# Side-chain substitutions in a minibinder against an EVE domain protein

The site on this EVE domain protein from Marine Group I posed a problem of covering nonpolar surface with polar groups close at hand. Aliphatic and aromatic side chains from its strands, loops and a helix lay among lysines, histidines and a glutamate, and an 87-residue helical minibinder had to accommodate both kinds of chemistry.

Target sequence: MAAKTKNHYILVGDRKTWNISLREHVWGFSEKTKGFWTNCQIGDLVAFYVTSPMKKIIGFGIIDQKFENDDLLWTDEKLQKSAIWKYRINLKILHVQNNWRKGISPPKEIILNQGRKKFLLLCFIL

Starting binder sequence: EPMSVREKVRVISSIAKSVVSEDPISNPDISKEELKAKLFILKMFKQAVEAQREESDEEDKEEVEELLRYIERLIEKAKRRLRRMRQ

Co-folded model of the target and the binder:
């Protein structure tokens, strides 16, 4: 892909999911979202969006590694005793707000923007 | 795994330059939506660089301030372009 469009991702999760992902420096994709995992590249920018009621981008980083892992990590995986998000990326964290309420509310357009060379508005709800 | 201030600033600088590769001058057809996305990304970078400013030592202060000024210029350019696009 010599002329690949530069892609950025917004990773979407609730507070509990982000507490785990930021502690472990990892994010996960399911079978349904494997296509995004396949397409992302090391060095790609990812933003950390916390869902309602927070509705804030609390930080961002870059993808440091892609890997598969069946170890149970997130709360829903442990409750279901099943590796739901086994397609994973390591996060090299560039910034995380100390107070998540001071994060940035993204514009609606960035969430819905599926076009050319911009954020892929990808929701990976755990 | 912990990145130094210098490393974070240089990564952010590199990404910021990439974000503007399609600014209004180089891509006159940029959509309002894409410009808003770029502005949002730049605001995230500003927050990050401001946080690094508080942690920087004297060796890094000039590089951090230079990056912050650069990002602020890009933000203002994007805002001016957006004002011209409003209906």
């Amino acid at each position: 892909m010599a002329a690949k469009t530069k892609n950025h991702y917004i990773l979407v999760g609730d507070r509990k999911t982000w507490n785990i992902s930021l502690r472990e420096h990892v994010w996960g994709f399911s079978e349904k979202t494997k296509g995004f995992w396949t397409n992302c590249q090391i060095g790609d920018l990812v933003a950390f969006y916390v869902t309602s009621p927070m509705k804030k981008i609390i930080g961002f980083g870059i993808i440091d590694q892609k890997f598969e892992n069946d170890d149970l990590l997130w709360t829903d995986e442990k409750l279901q005793k099943s590796a739901i998000w086994k397609y994973r990326i390591n996060l090299k964290i560039l910034h995380v707000q100390n107070n998540w309420r001071k994060g940035i509310s993204p514009p609606k357009e960035i969430i819905l923007n599926q076009g050319r060379k911009k954020f892929l508005l990808l929701c990976f709800i755990l | 795994e912990p990145m130094s201030v210098r490393e974070k600033v240089r990564v952010i600088s590199s990404i910021a330059k990439s974000v503007v590769s399609e600014d209004p001058i180089s891509n006159p057809d940029i959509s309002k939506e894409e410009l808003k996305a770029k502005l949002f990304i730049l605001k995230m970078f500003k927050q990050a660089v401001e946080a690094q400013r508080e942690e920087s030592d004297e060796e890094d202060k000039e590089e951090v301030e230079e990056l912050l000024r650069y990002i602020e210029r890009l933000i203002e350019k994007a805002k001016r372009r957006l004002r011209r696009m409003r209906q």

All structures and outcomes described here were computed by a predictive model, not measured, and real binding may differ.

In the starting design, the binder's second helix supplied most of the interface. Its Phe40, Met44, Phe45 and Ala48 covered a surface that included target Leu45, Ile57, Phe60 and Ile104. Binder Lys36 formed a salt bridge with target Glu109, and binder Gln47 hydrogen-bonded to the backbone of target Lys102. From the first helix, Val11, Ile12 and Ile15 rested on target Leu94, Phe60 and Leu45, respectively. Each new design was made from, and compared with, the best one so far, termed the incumbent.

## K43E

With K43E, in the second helix, the design was predicted to bind worse. Binder Lys43 had only grazed target Ile104. The variant could not be placed reliably on the target, so the contacts of Glu43 were unknown and charge reversal was only a possible cause. The starting design remained the incumbent.

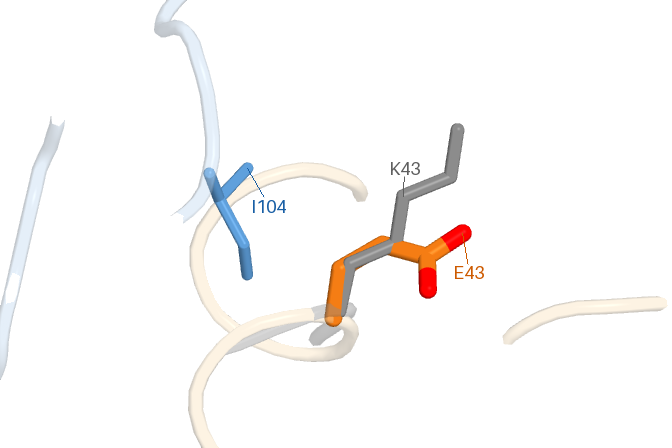
K43E beside target Ile104, with the old side chain in gray, the new one in orange and the target in blue. The close-ups each come from a single predicted structure, whose polar contacts are dashed; only those that persist from model to model count as bonds in the text.

## I15L

The I15L design was expected to be a stronger binder and became the incumbent. In the first helix, Ile15 had packed against target Leu45, whereas Leu15 made only light contact with target Leu45 and Leu94. Tighter packing therefore did not explain the gain. Leucine generally suits a helix better than the β-branched isoleucine, which may have contributed.

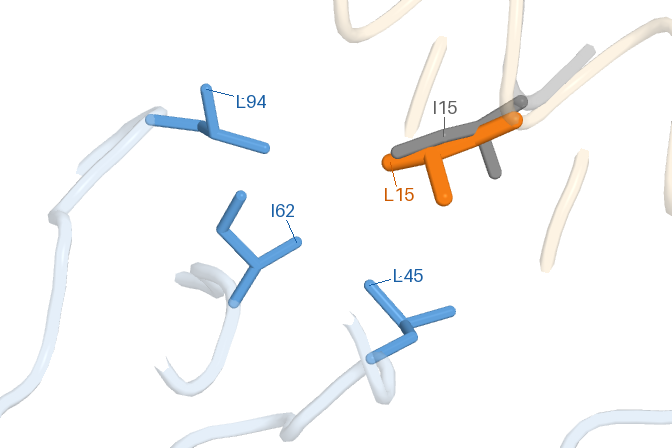
I15L with target Leu45, Ile62 and Leu94.

## D23Q

D23Q gave a design that was predicted to bind far better, and it was carried forward with I15L. The position lay in a binder loop, where neither aspartate nor glutamine kept any consistent contact with the target. Removing a negative charge might have altered the loop's conformation or the binder's overall electrostatics, but the contacts offered no explanation.

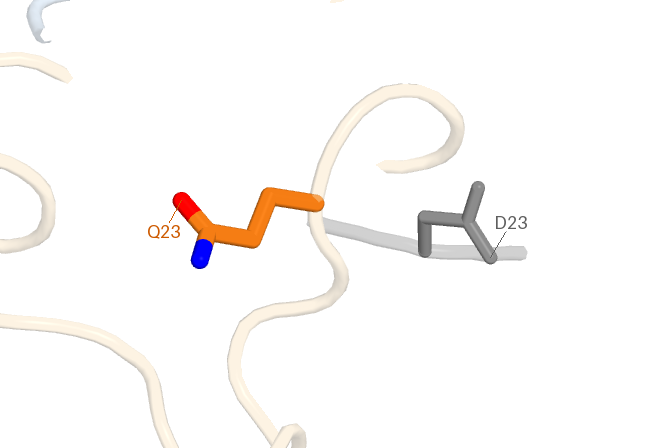
D23Q in the binder loop, with no target residue near enough to be drawn.

## F45Y

The design carrying F45Y was expected to be a far weaker binder, and the incumbent stood. Binder Phe45, in the second helix, had packed against target Leu45 and Phe60. Tyr45 kept those contacts and added a hydrogen bond to target His8. Elsewhere, binder Leu15 settled onto target Leu45, but binder Ile12 lost target Phe60 and binder Met44 lost target Ile57. Accommodating the hydroxyl appeared to cost more in surrounding packing than the hydrogen bond returned.

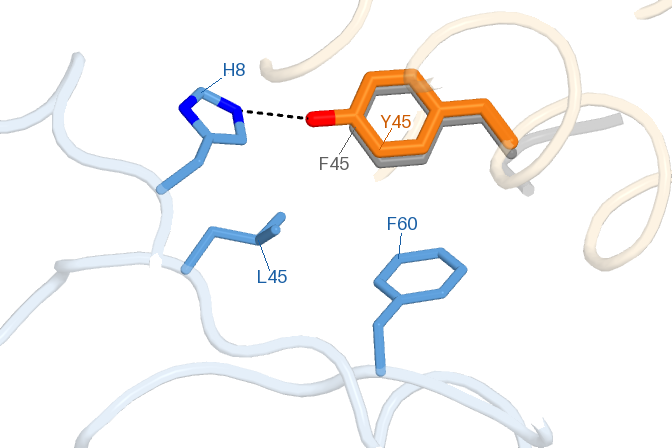
F45Y with target His8, Leu45 and Phe60.

## F40M

Better binding was predicted for F40M, which joined I15L and D23Q in the incumbent. From the second helix, Phe40 had contacted target Ile57, Ile104, Pro106, Pro107, Ile110 and Leu121. Met40 retained all but Ile104 and Leu121, while binder Ala37 ceased to pack against target Ile110. Since contacts were lost, the gain may have reflected quality of fit, with a flexible thioether chain conforming to this nonpolar patch more easily than a rigid ring.

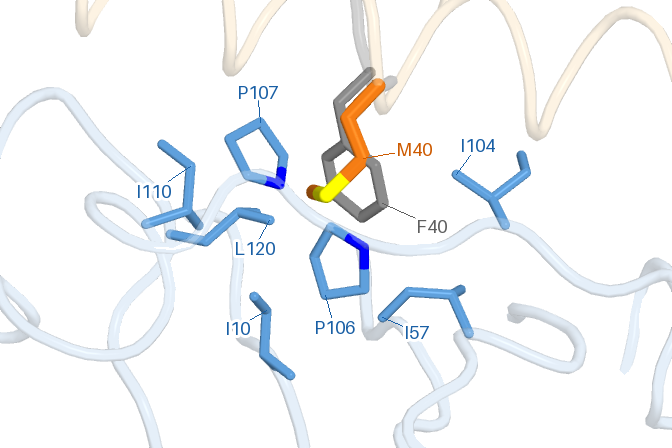
F40M among target Ile57, Ile104, Pro106, Pro107, Ile110 and their neighbors.

## E34N

E34N left predicted binding about the same and was not retained. Glu34, in the binder's second helix, had brushed target Lys118 and Phe119, and Asn34 brushed only Phe119. The neighboring binder Glu33 also lost its packing against target Phe119. The acid at position 34 seemed to contribute little, despite the nearby lysine.

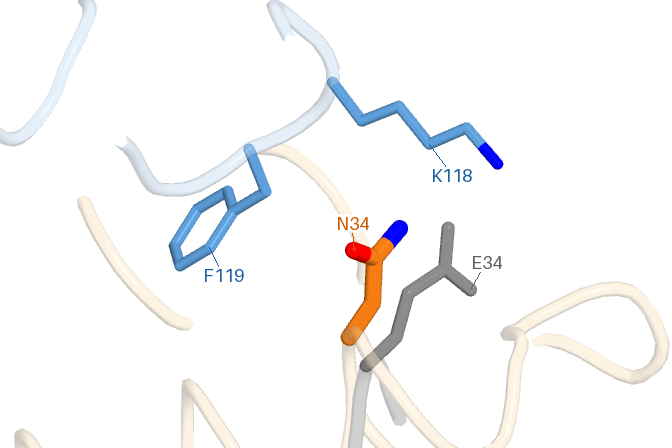
E34N near target Lys118 and Phe119.

## E33D

The E33D design was expected to bind about as well as the incumbent, which was kept. Glu33, in the second helix, had lain against target Glu109 and Phe119. The shorter Asp33 packed only against Glu109 and brought its own negative charge close to that carboxylate. Any repulsion was apparently small, perhaps because water screened it.

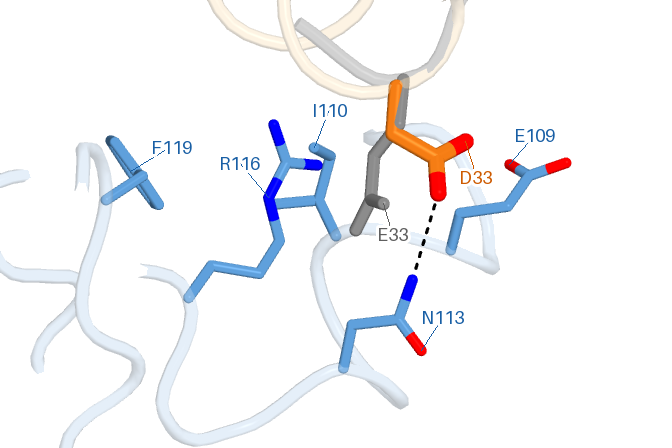
E33D with target Glu109, Ile110, Asn113, Arg116 and Phe119.

## K36R

No appreciable change in binding was predicted for K36R, so lysine stayed. At this second-helix position, both side chains packed against target Pro107 and formed a salt bridge with target Glu109, suggesting that either cation could serve. Binder Glu33 again lost contact with target Phe119, without evident cost.

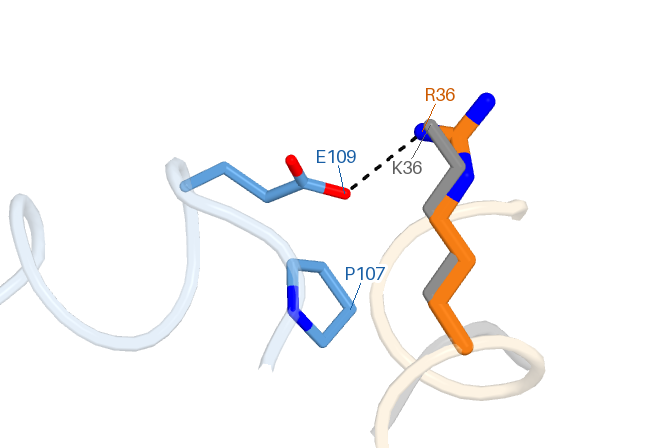
K36R beside target Pro107 and Glu109.

## L15Y

L15Y was expected to yield a weaker binder and was discarded. In the incumbent, binder Leu15 by now packed against target Leu45 and Ile62. Tyr15 preserved those contacts, reached target Lys6 and hydrogen-bonded to the backbone of target Gly43, while binder Glu33 lost target Phe119. The added interactions may have been outweighed by the cost of fitting a bulky ring and partly stripping water from its hydroxyl.

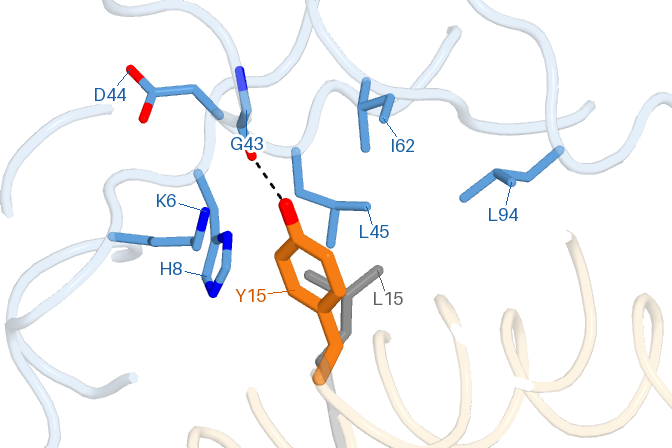
L15Y with target residues including Lys6, Gly43, Leu45 and Ile62.

## E33K

With E33K, predicted binding was essentially unchanged, and the incumbent held. Binder Lys33 packed against target Glu109 and Ile110, where Glu33 had contacted Glu109 and Phe119. No salt bridge appeared, although the charges were now complementary. Together with E33D, this suggested that charge at position 33 mattered little.

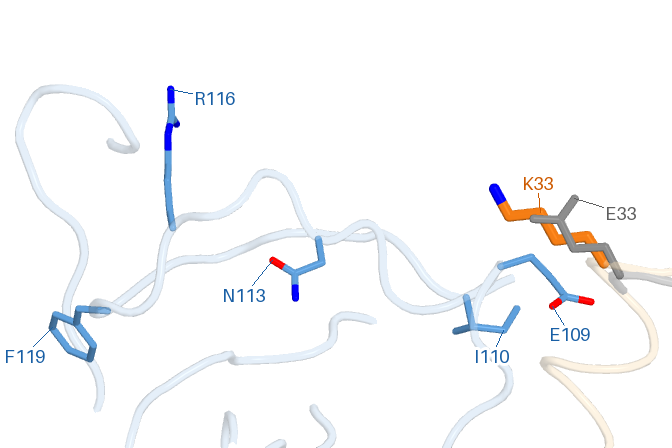
E33K with target Glu109, Ile110, Asn113, Arg116 and Phe119.

## K43R

The K43R design was expected to be neither a stronger nor a weaker binder and was not adopted. Binder Lys43 rested against target Ile104 in the incumbent, and Arg43 did likewise. Set beside the earlier K43E result, this was consistent with a preference for a long, positively charged side chain over an acidic one, although no salt bridge to the target accounted for it.

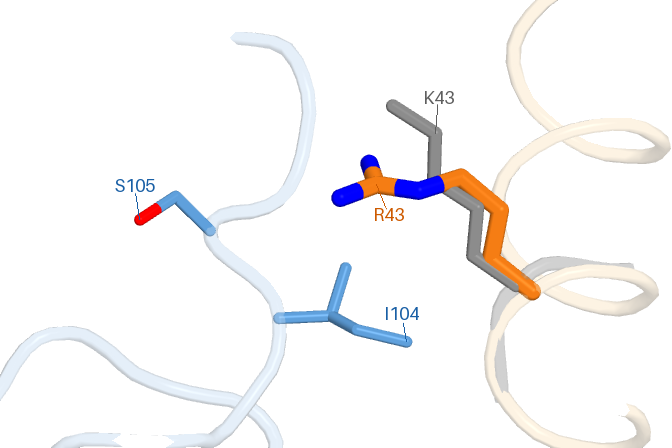
K43R next to target Ile104 and Ser105.

## F45Y in the Met40 background

Applied to the incumbent that now contained Met40, F45Y was again predicted to bind far worse and was dropped. As before, binder Tyr45 kept the phenylalanine's contacts with target Leu45 and Phe60 and hydrogen-bonded to target His8. Binder Ile12 once more lost target Phe60, and binder Glu33 lost target Phe119. The latter loss had also occurred in neutral designs, which made the disturbance around Phe60 the likelier cause.

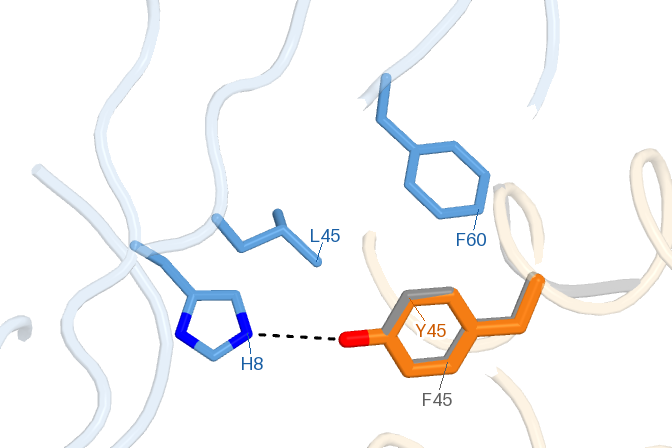
F45Y with target His8, Leu45 and Phe60 drawn around it.

## F45L

A far weaker binder was expected from F45L, and Phe45 was retained. Leucine at binder position 45 still contacted target Phe60 but no longer reached target Leu45, and binder Ile12 also lost its packing against Phe60. A smaller aliphatic residue and a hydroxylated ring had thus disrupted the same neighboring contact. Phenylalanine probably had the size and shape that let both binder helices sit against target Phe60.

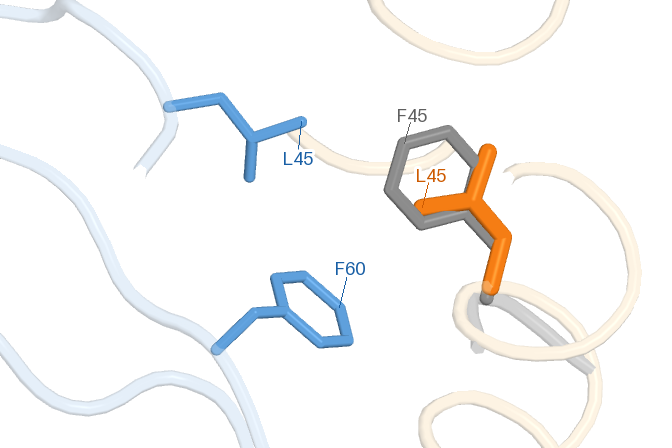
F45L with target Leu45 and Phe60.

## L15M

The L15M design was predicted to bind worse and did not replace the incumbent. Binder Met15 contacted target Leu45 but gave up the leucine's packing against target Ile62. Leucine had now been favored over isoleucine, tyrosine and methionine, which pointed to a need for its particular branched shape beyond simple hydrophobicity.

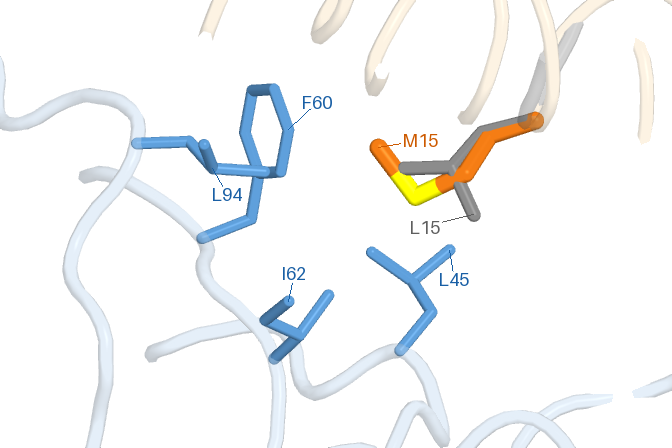
L15M with target Leu45, Phe60, Ile62 and Leu94.

## A37V

A37V made little difference to predicted binding and was not carried forward. Ala37, in the second helix, had only skimmed target Ile110 and Phe119. Val37 packed against both and extended to target Leu120 and Leu121. The extra nonpolar contact may have been offset by valine's lower helix propensity, or this patch may have had little to offer.

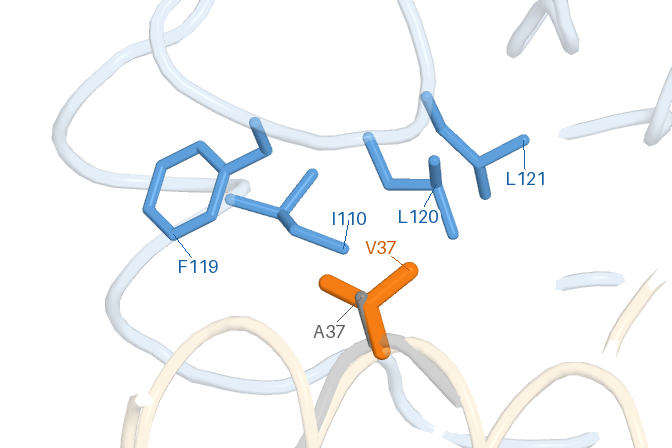
A37V among target Ile110, Phe119, Leu120 and Leu121.

## E34D

The design with E34D was predicted to bind on a par with the incumbent, which stayed in place. Binder Asp34 exchanged the glutamate's glancing contacts with target Lys118 and Phe119 for a similarly faint one with target Lys117, and binder Glu33 lost target Phe119. As with E34N, the position appeared too loosely engaged to matter much.

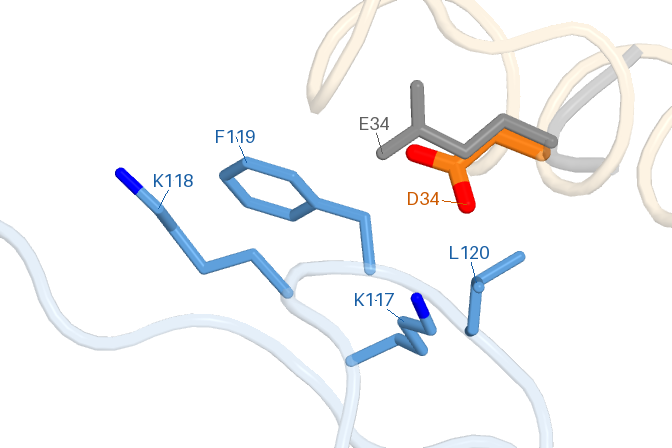
E34D near target Lys117, Lys118, Phe119 and Leu120.

## The design with I15L, D23Q and F40M

The best design overall combined I15L, D23Q and F40M. It was predicted to bind far better than the starting design, and its interface was modelled with confidence.

Final binder sequence: EPMSVREKVRVISSLAKSVVSEQPISNPDISKEELKAKLMILKMFKQAVEAQREESDEEDKEEVEELLRYIERLIEKAKRRLRRMRQ

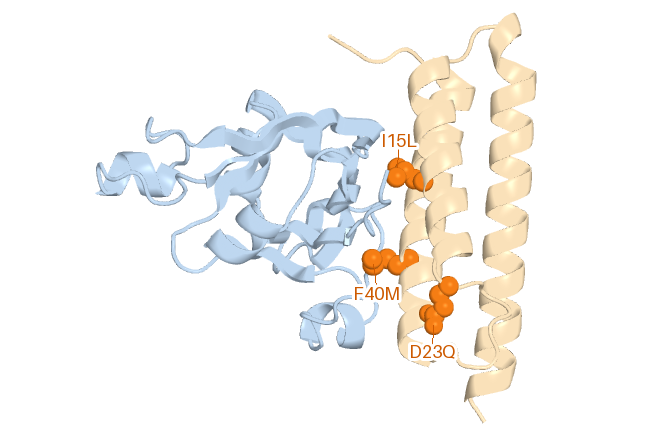
The whole final complex, with the target in pale blue, the binder in pale orange and the side chains changed by I15L, D23Q and F40M as orange spheres.

## What the predictions favored

The predictions favored a closely fitted nonpolar core. Binder position 45 called for phenylalanine against target Leu45 and Phe60, and position 15 for leucine against target Leu45 and Ile62. At position 40, methionine was preferred to phenylalanine over target Ile57, Pro106, Pro107 and Ile110. Binder Met3, Val11, Ile12, Ile41, Met44 and Ala48 completed the nonpolar face, and Gln47 hydrogen-bonded to the target backbone, but none of these was varied.

Around that core, lysine or arginine served equally at binder position 36, opposite target Glu109, and at position 43, against target Ile104. Binder positions 33, 34 and 37 tolerated the substitutions tried without benefiting from them. Away from the interface, glutamine was strongly favored over aspartate at loop position 23.

The predictions argued against tyrosine or leucine at binder position 45, tyrosine or methionine at position 15 and, with less structural evidence, glutamate at position 43. They favored preserving the fit around target Leu45 and Phe60 over adding hydrogen bonds there.